The target was a bacterial YCII-related domain-containing protein.

Target sequence: MFVVSLNYKVPLTEIDQLQAAHIEWLKACYAEGVFVASGPKKPRTGGIIIAQCPREILDARLAADPFAKAGAADYEVTEFLARMAAAGLDAFKEA

Starting minibinder sequence: NSSASIFDPRERIRLARRVRRLLRRLARRLERKAARAGGEERRELLYEAGSARRRVGFWSSVLAEPEEDDPEADRIIVEALPELRELLAA

Predicted starting complex, target first:
Amino acid sequence: MFVVSLNYKVPLTEIDQLQAAHIEWLKACYAEGVFVASGPKKPRTGGIIIAQCPREILDARLAADPFAKAGAADYEVTEFLARMAAAGLDAFKEA
Amino acid sequence: NSSASIFDPRERIRLARRVRRLLRRLARRLERKAARAGGEERRELLYEAGSARRRVGFWSSVLAEPEEDDPEADRIIVEALPELRELLAA
Repeated sequence: MFVVSLNYKVPLTEIDQLQAAHIEWLKACYAEGVFVASGPKKPRTGGIIIAQCPREILDARLAADPFAKAGAADYEVTEFLARMAAAGLDAFKEA
Repeated sequence: NSSASIFDPRERIRLARRVRRLLRRLARRLERKAARAGGEERRELLYEAGSARRRVGFWSSVLAEPEEDDPEADRIIVEALPELRELLAA
């Protein structure tokens, strides 16, 4: 499982111009079952994406992000093993 | 606009429910196969089942707040139906 931390490299006005395309990209990744959850950071310096997929799939999807194509954000990827999960979230558990 | 809606809202809701039903069937099939598998095969089947369950969640969200125009959802329906029919036929 992966935690992806996006950090914006450009002013929020440029981020807002790309936001619609970024949301369309997110929707496709959720529809594919790659993304588990995502949202903006507080304060709004970037975003977080939680994904469960092979690393090569994650890398391909991140490269297709409109923010990545525009050079508008940096991405930090952390892999972890989801050994424990809350009740009702057992599908996230990994051996 | 190259992203025009394909379906009216009633048809989109009907097709989204269909896609969600097929995804639930796929997830249950994969879970049953995983229960009889071990090692790497079991891990791979559980990954695929988890992905199918997350796709169910996506359609549940679309159905909870349906939009008048949803060209991205329509495009995904068109792609998902033949994929799911093929996977479930195997």

All structures and binding outcomes here were computed, not measured.

The first mutant carried F58L, in helix 2 of the binder. In the starting design, which served as the parent, F58 rested against the target's K27, Y30 and A31. Modeling suggested that, with this mutation, the binder lost affinity for the target. The mutant could not be placed reliably, so its contacts were unknown, but leucine may have matched this helical patch less well than a flat ring.

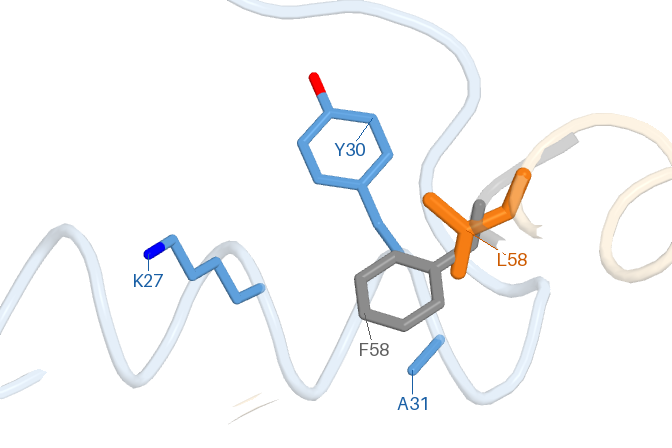
F58L beside target K27, Y30 and A31, with the old side chain in gray, the new one in orange and target residues in blue. The close-ups each come from a single predicted structure, whose polar contacts are dashed; the text follows the consensus of the predictions, so the two can differ.

A73E changed a helix 3 alanine that only grazed the target's K27. Once it was introduced, the predicted interaction persisted at about the same strength, and the parent was kept. The glutamate also just grazed K27, forming no salt bridge, while the binder's E72 stopped packing against that lysine. Simply placing an opposite charge nearby was apparently not enough.

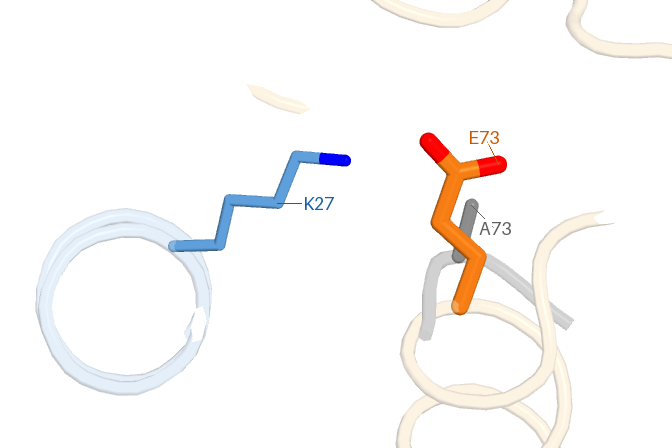
A73E, shown with target K27.

The next mutant combined Y47L and D70E. The binder's Y47, in helix 2, had packed against target Q52 and hydrogen-bonded to target E94, while its loop residue D70 formed a salt bridge with target K27. Introduced together, the mutations compromised predicted affinity. No dependable bound structure emerged. Losing the tyrosine's polar group or lengthening the acid in the salt bridge could each have been responsible.

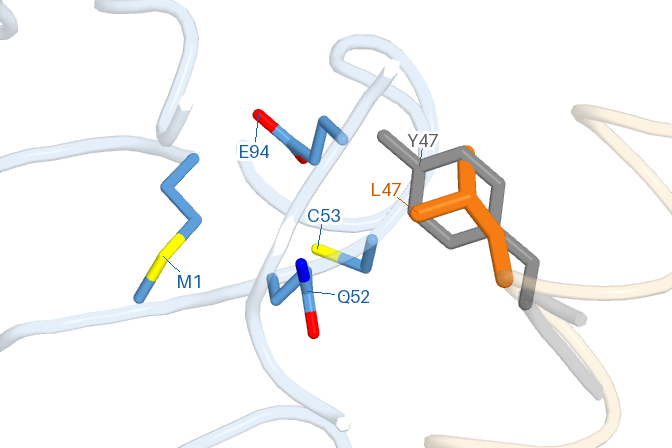
Y47L, shown with target M1, Q52, C53 and E94.

I76M replaced a helix 3 isoleucine that sat against the target's A31. Relative to the parent, this mutant was predicted to bind worse. Its position on the target was uncertain. A compact, branched side chain may have suited the small alanine better than a long, flexible methionine did.

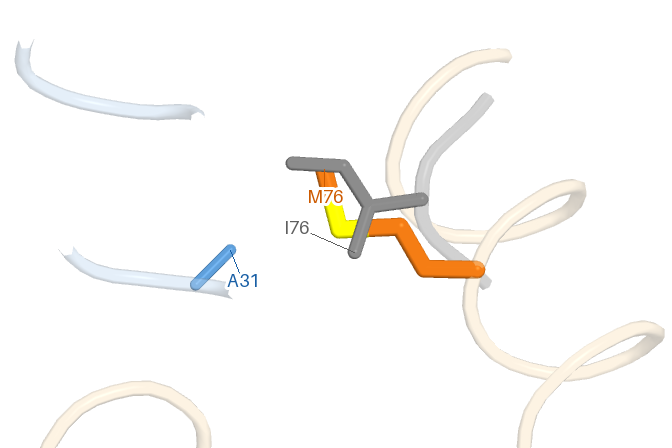
I76M, shown with target A31.

R55W removed a helix 2 arginine that hydrogen-bonded to the backbone of target A31 and lay against target E32. In the model, the mutation had this effect: it lowered affinity. No convincing binding mode was found. Tryptophan probably could not reproduce arginine's flexible reach, and it also gave up a positive charge beside an acidic target residue.

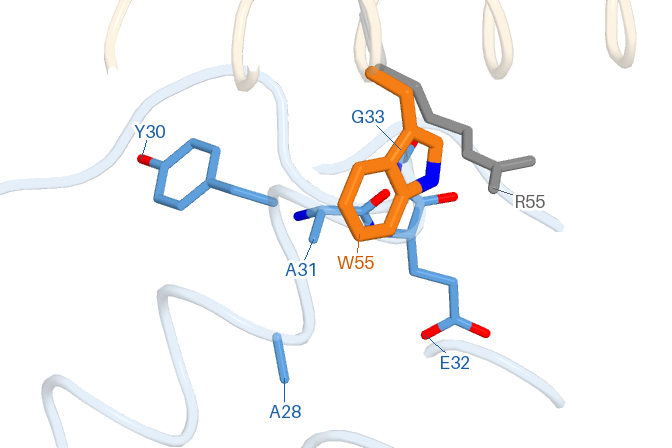
R55W laid onto the parent's pose, with target A28, Y30, A31, E32 and G33.

Y47M and R55M were made together, replacing the tyrosine that touched target Q52 and E94 and the arginine that touched target A31 and E32. Modeling suggested that the double mutant lost affinity. Its contacts could not be established. Methionine could stand in for neither hydrogen bond donor, but the loss could not be assigned to one mutation.

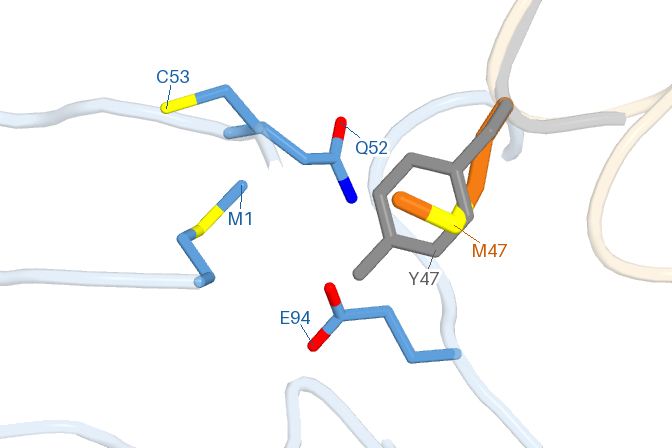
Y47M laid onto the parent's pose, with target M1, Q52, C53 and E94.

F58M exchanged the ring lying on target K27, Y30 and A31 for an unbranched hydrophobic chain. Once it was introduced, the predicted interaction weakened. The model settled on no trustworthy arrangement of the two proteins. Hydrophobicity alone seemed insufficient here, and the flat, rigid shape of phenylalanine probably mattered too.

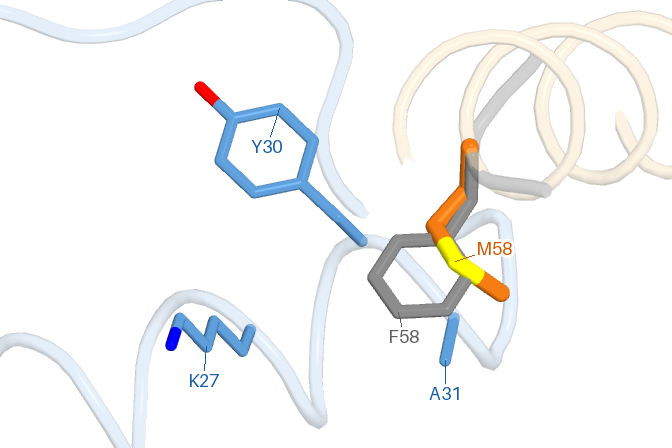
F58M, shown with target K27, Y30 and A31.

E72Y altered a helix 3 glutamate that packed against target K27 but also sat near the like charge of target E24. Introduced into the binder, it gave a poorer computed affinity. There was no reliable complex to inspect. Any relief of charge repulsion may have been outweighed by the difficulty of fitting a large ring against the target helix.

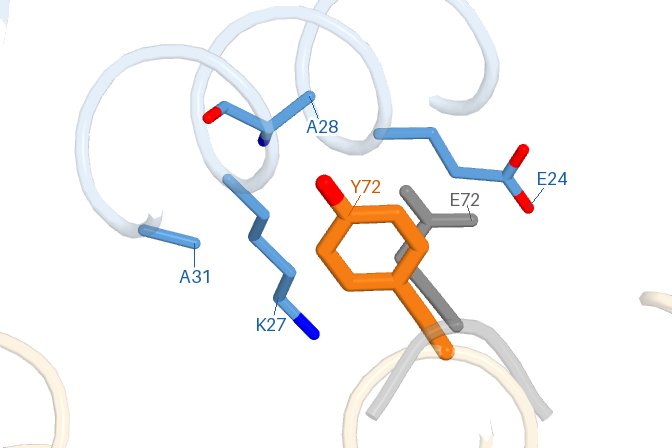
E72Y, shown with target E24, K27, A28 and A31.

E72G removed the same side chain altogether, taking away both its charge near target E24 and its packing on target K27. Relative to the parent, the mutant was expected to bind about equally well, and it was not carried forward. Glycine made only glancing contact with E24. The benefit of losing the repulsion may have been offset by lost packing or by glycine's low helix propensity.

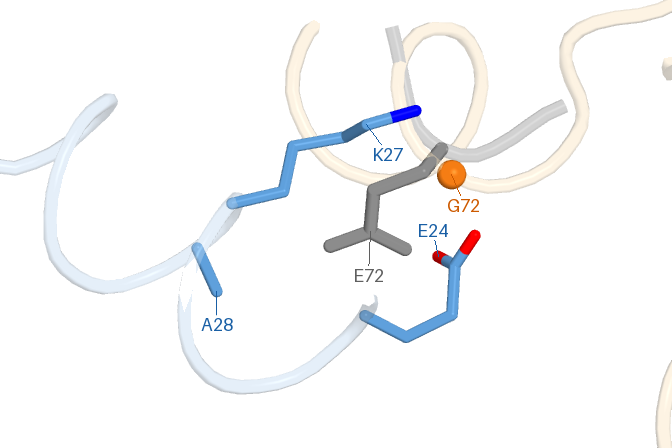
E72G, shown with target E24, K27 and A28.

F58Y added a hydroxyl to the ring that covered target K27, Y30 and A31. The predicted effect was this: affinity fell. The new contacts could not be determined. The hydroxyl may have crowded the site or been buried without a hydrogen bond partner.

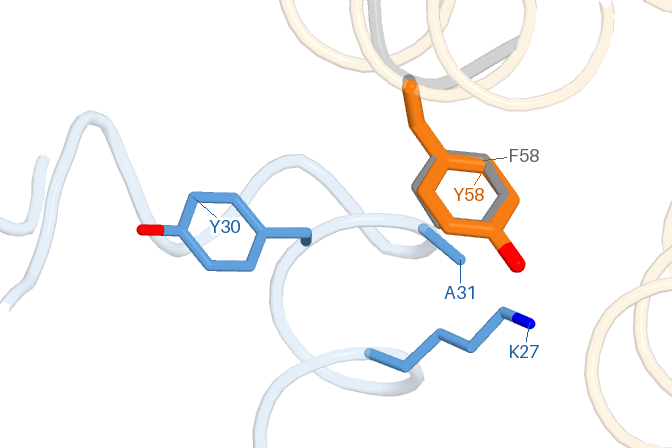
F58Y laid onto the parent's pose, with target K27, Y30 and A31.

Y47N put a small polar residue in place of the tyrosine that contacted target Q52 and E94. Modeling suggested that the binder roughly retained its affinity, so the starting design remained the parent. Asparagine hydrogen-bonded to Q52, which plausibly compensated for the lost contacts. Neither the aromatic ring nor its bond to E94 appeared essential.

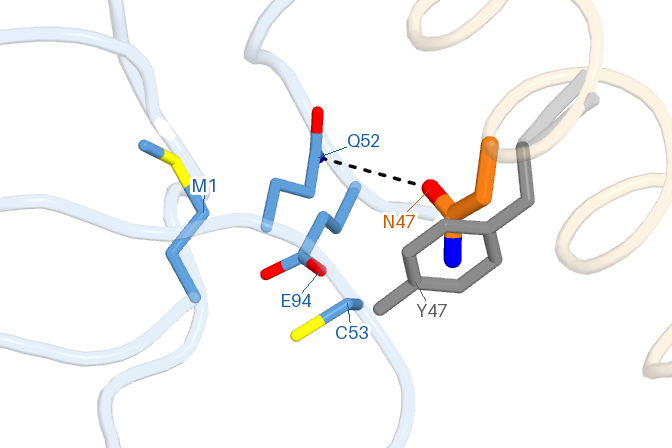
Y47N, shown with target M1, Q52, C53 and E94.

A73W placed the largest side chain where the binder's alanine had only brushed target K27. Once it was in place, the modeled interaction weakened. The mutant had no well-defined placement on the target. The site may have had room for a flexible glutamate, as seen earlier, but not for a rigid double ring.

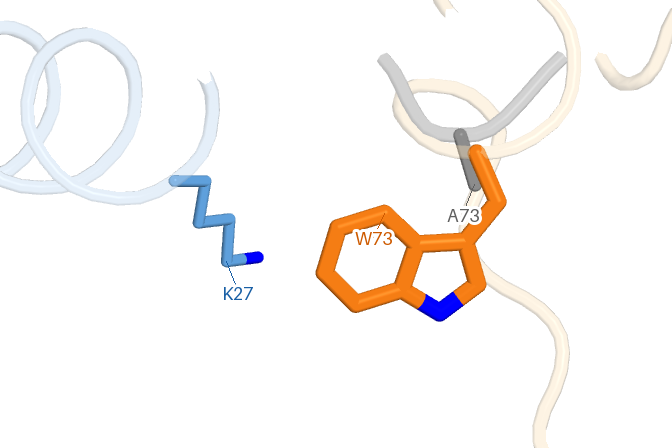
A73W, shown with target K27.

R75M changed a helix 3 arginine that made only marginal contact with the target's A28. Introduced into the binder, it reduced predicted affinity, and the bound geometry became uncertain. So slight an original contact did not explain the loss. The arginine's charge may have helped at longer range or supported the binder's own fold.

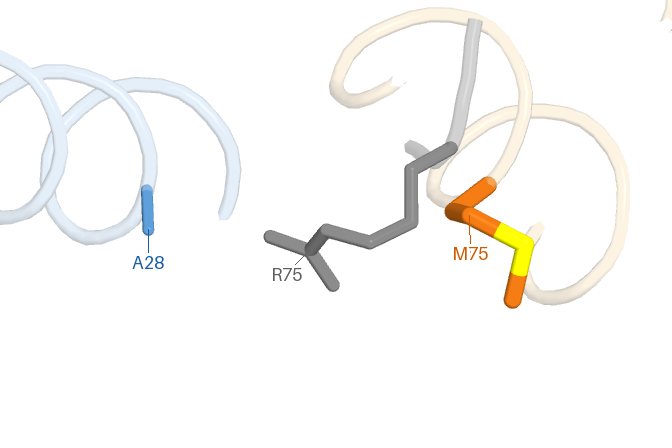
R75M, shown with target A28.

R55N and R75E together replaced two binder arginines, the first engaged with target A31 and E32 and the second just reaching target A28. Compared with the parent, this mutant was predicted to bind worse. No credible complex was obtained. The shift toward negative charge may have been unfavorable opposite a target helix bearing E24 and E32, although the share of each mutation was unknown.

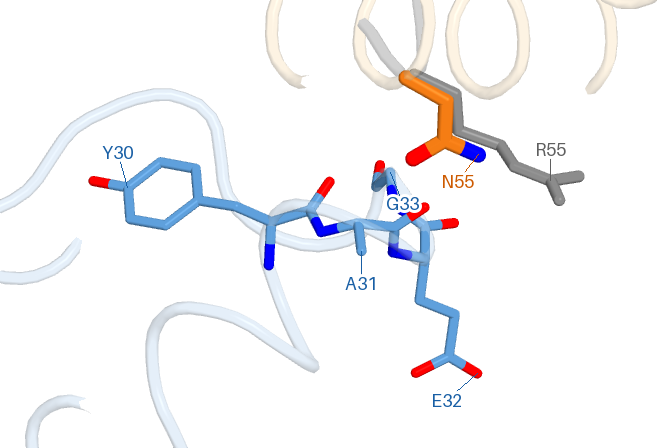
R55N laid onto the parent's pose, with target Y30, A31, E32 and G33.

F58W enlarged the aromatic side chain resting on target K27, Y30 and A31. Its effect was to lower computed affinity. The mutant's contacts remained unresolved, but the wider indole may not have fitted the space that a phenyl ring filled.

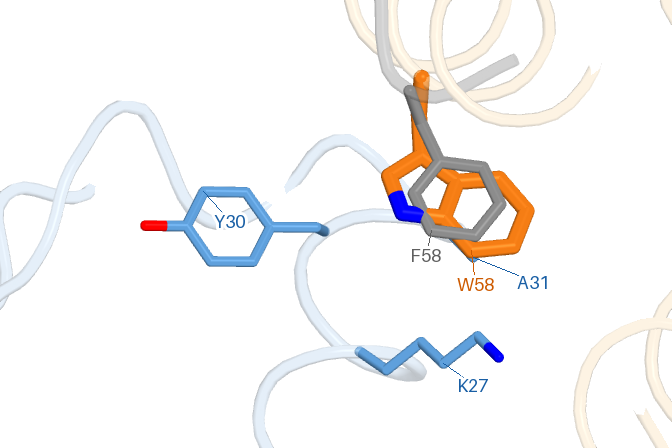
F58W, shown with target K27, Y30 and A31.

E72V put a short, branched hydrophobic residue in place of the glutamate that lay against target K27 and near target E24. Modeling suggested that the binder gained affinity, and this mutant became the parent. Valine packed against both E24 and K27. Elsewhere, the binder's Y47 gained contact with target C53 and lost its hydrogen bond to target E94. Valine probably relieved the repulsion while supplying the packing that glycine lacked, without the bulk of tyrosine.

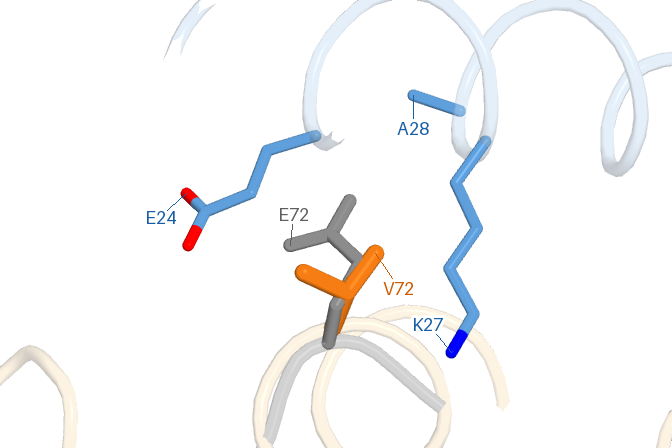
E72V, shown with target E24, K27 and A28.

F58I, made on the new parent, swapped the ring on target K27, Y30 and A31 for a branched aliphatic chain. Once it was introduced, the predicted interaction weakened sharply. No reliable bound arrangement remained. Like leucine and methionine, isoleucine presumably could not reproduce the ring's flat contact surface.

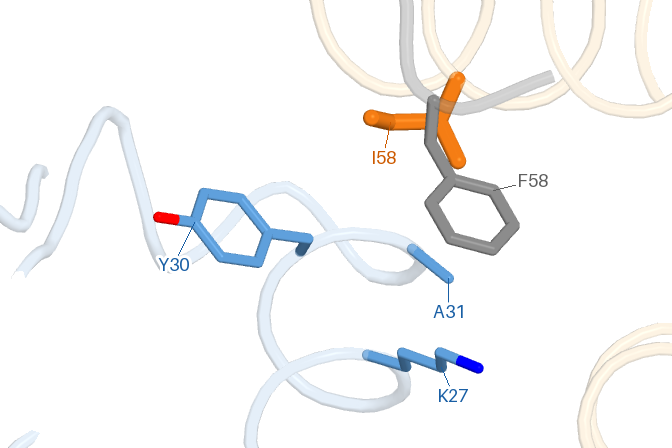
F58I, shown with target K27, Y30 and A31.

V78E changed a helix 3 valine that had no consistent contact with the target. Introduced into the binder, it left predicted affinity about the same and was not kept. The glutamate made no lasting contact either, which probably explained why the change mattered little.

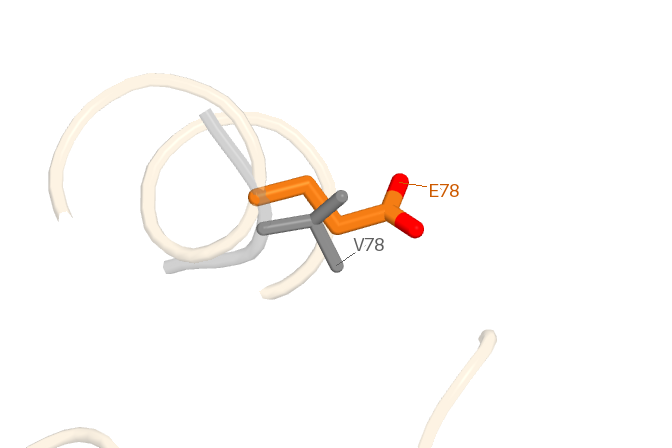
V78E, with no target residue close enough to be drawn.

S51R and I76V were made together. In the parent, the helix 2 serine only skimmed target E32 and G33, while the isoleucine rested on target A31. Relative to that parent, the double mutant was predicted to bind far better, and both mutations were kept. Arginine hydrogen-bonded to the backbone of E32 and packed against G33, valine preserved the contact with A31, and the binder's V72 now also touched target A28. The longer arginine may have anchored the end of the target helix, and the smaller valine may have let helix 3 settle closer, but neither mutation was tested alone.

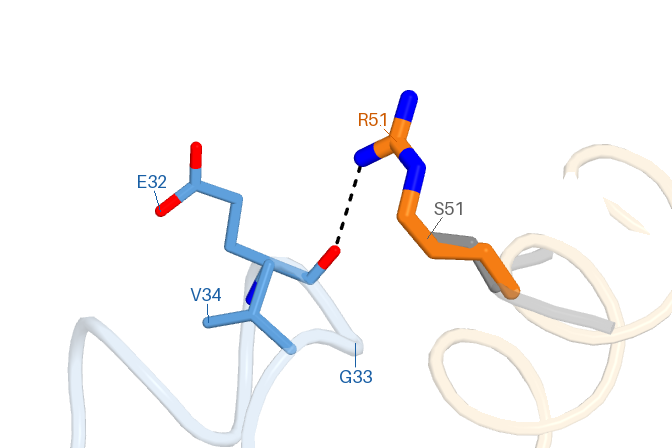
S51R, shown with target E32, G33 and V34.

This mutant, carrying S51R, E72V and I76V, was the best design overall. It was predicted to bind far better than the starting design, with a confidently modeled interface.

Final minibinder sequence: NSSASIFDPRERIRLARRVRRLLRRLARRLERKAARAGGEERRELLYEAGRARRRVGFWSSVLAEPEEDDPVADRVIVEALPELRELLAA

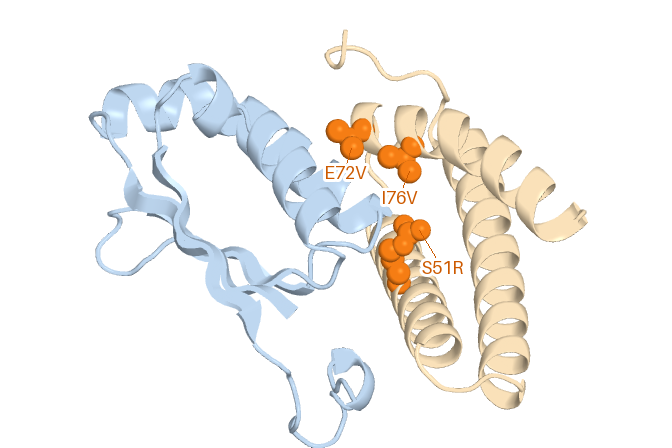
The whole final complex, with the target in pale blue, the binder in pale orange and the side chains that differ from the start as orange spheres.

The predictions favored a binder that covered the target helix from E24 to E32 with closely fitted nonpolar side chains. Binder position 58 called for phenylalanine against target K27, Y30 and A31, as all five replacements fared worse. Valine suited position 72, against target E24, K27 and A28, and position 76 accommodated a compact, branched valine or isoleucine against target A31.

Polar binder residues surrounded this patch in the final model. D70 formed a salt bridge with target K27, R51 hydrogen-bonded to the backbone of target E32, and R55 lay against that same glutamate. R54, which was never mutated, hydrogen-bonded to target G33 and Q52. Y47 rested on target C53 and P54, although asparagine had served about as well in the starting design. The predictions argued against replacing F58, putting large aromatics at binder positions 72 or 73, using methionine at 76, or giving up the arginines at 55 and 75.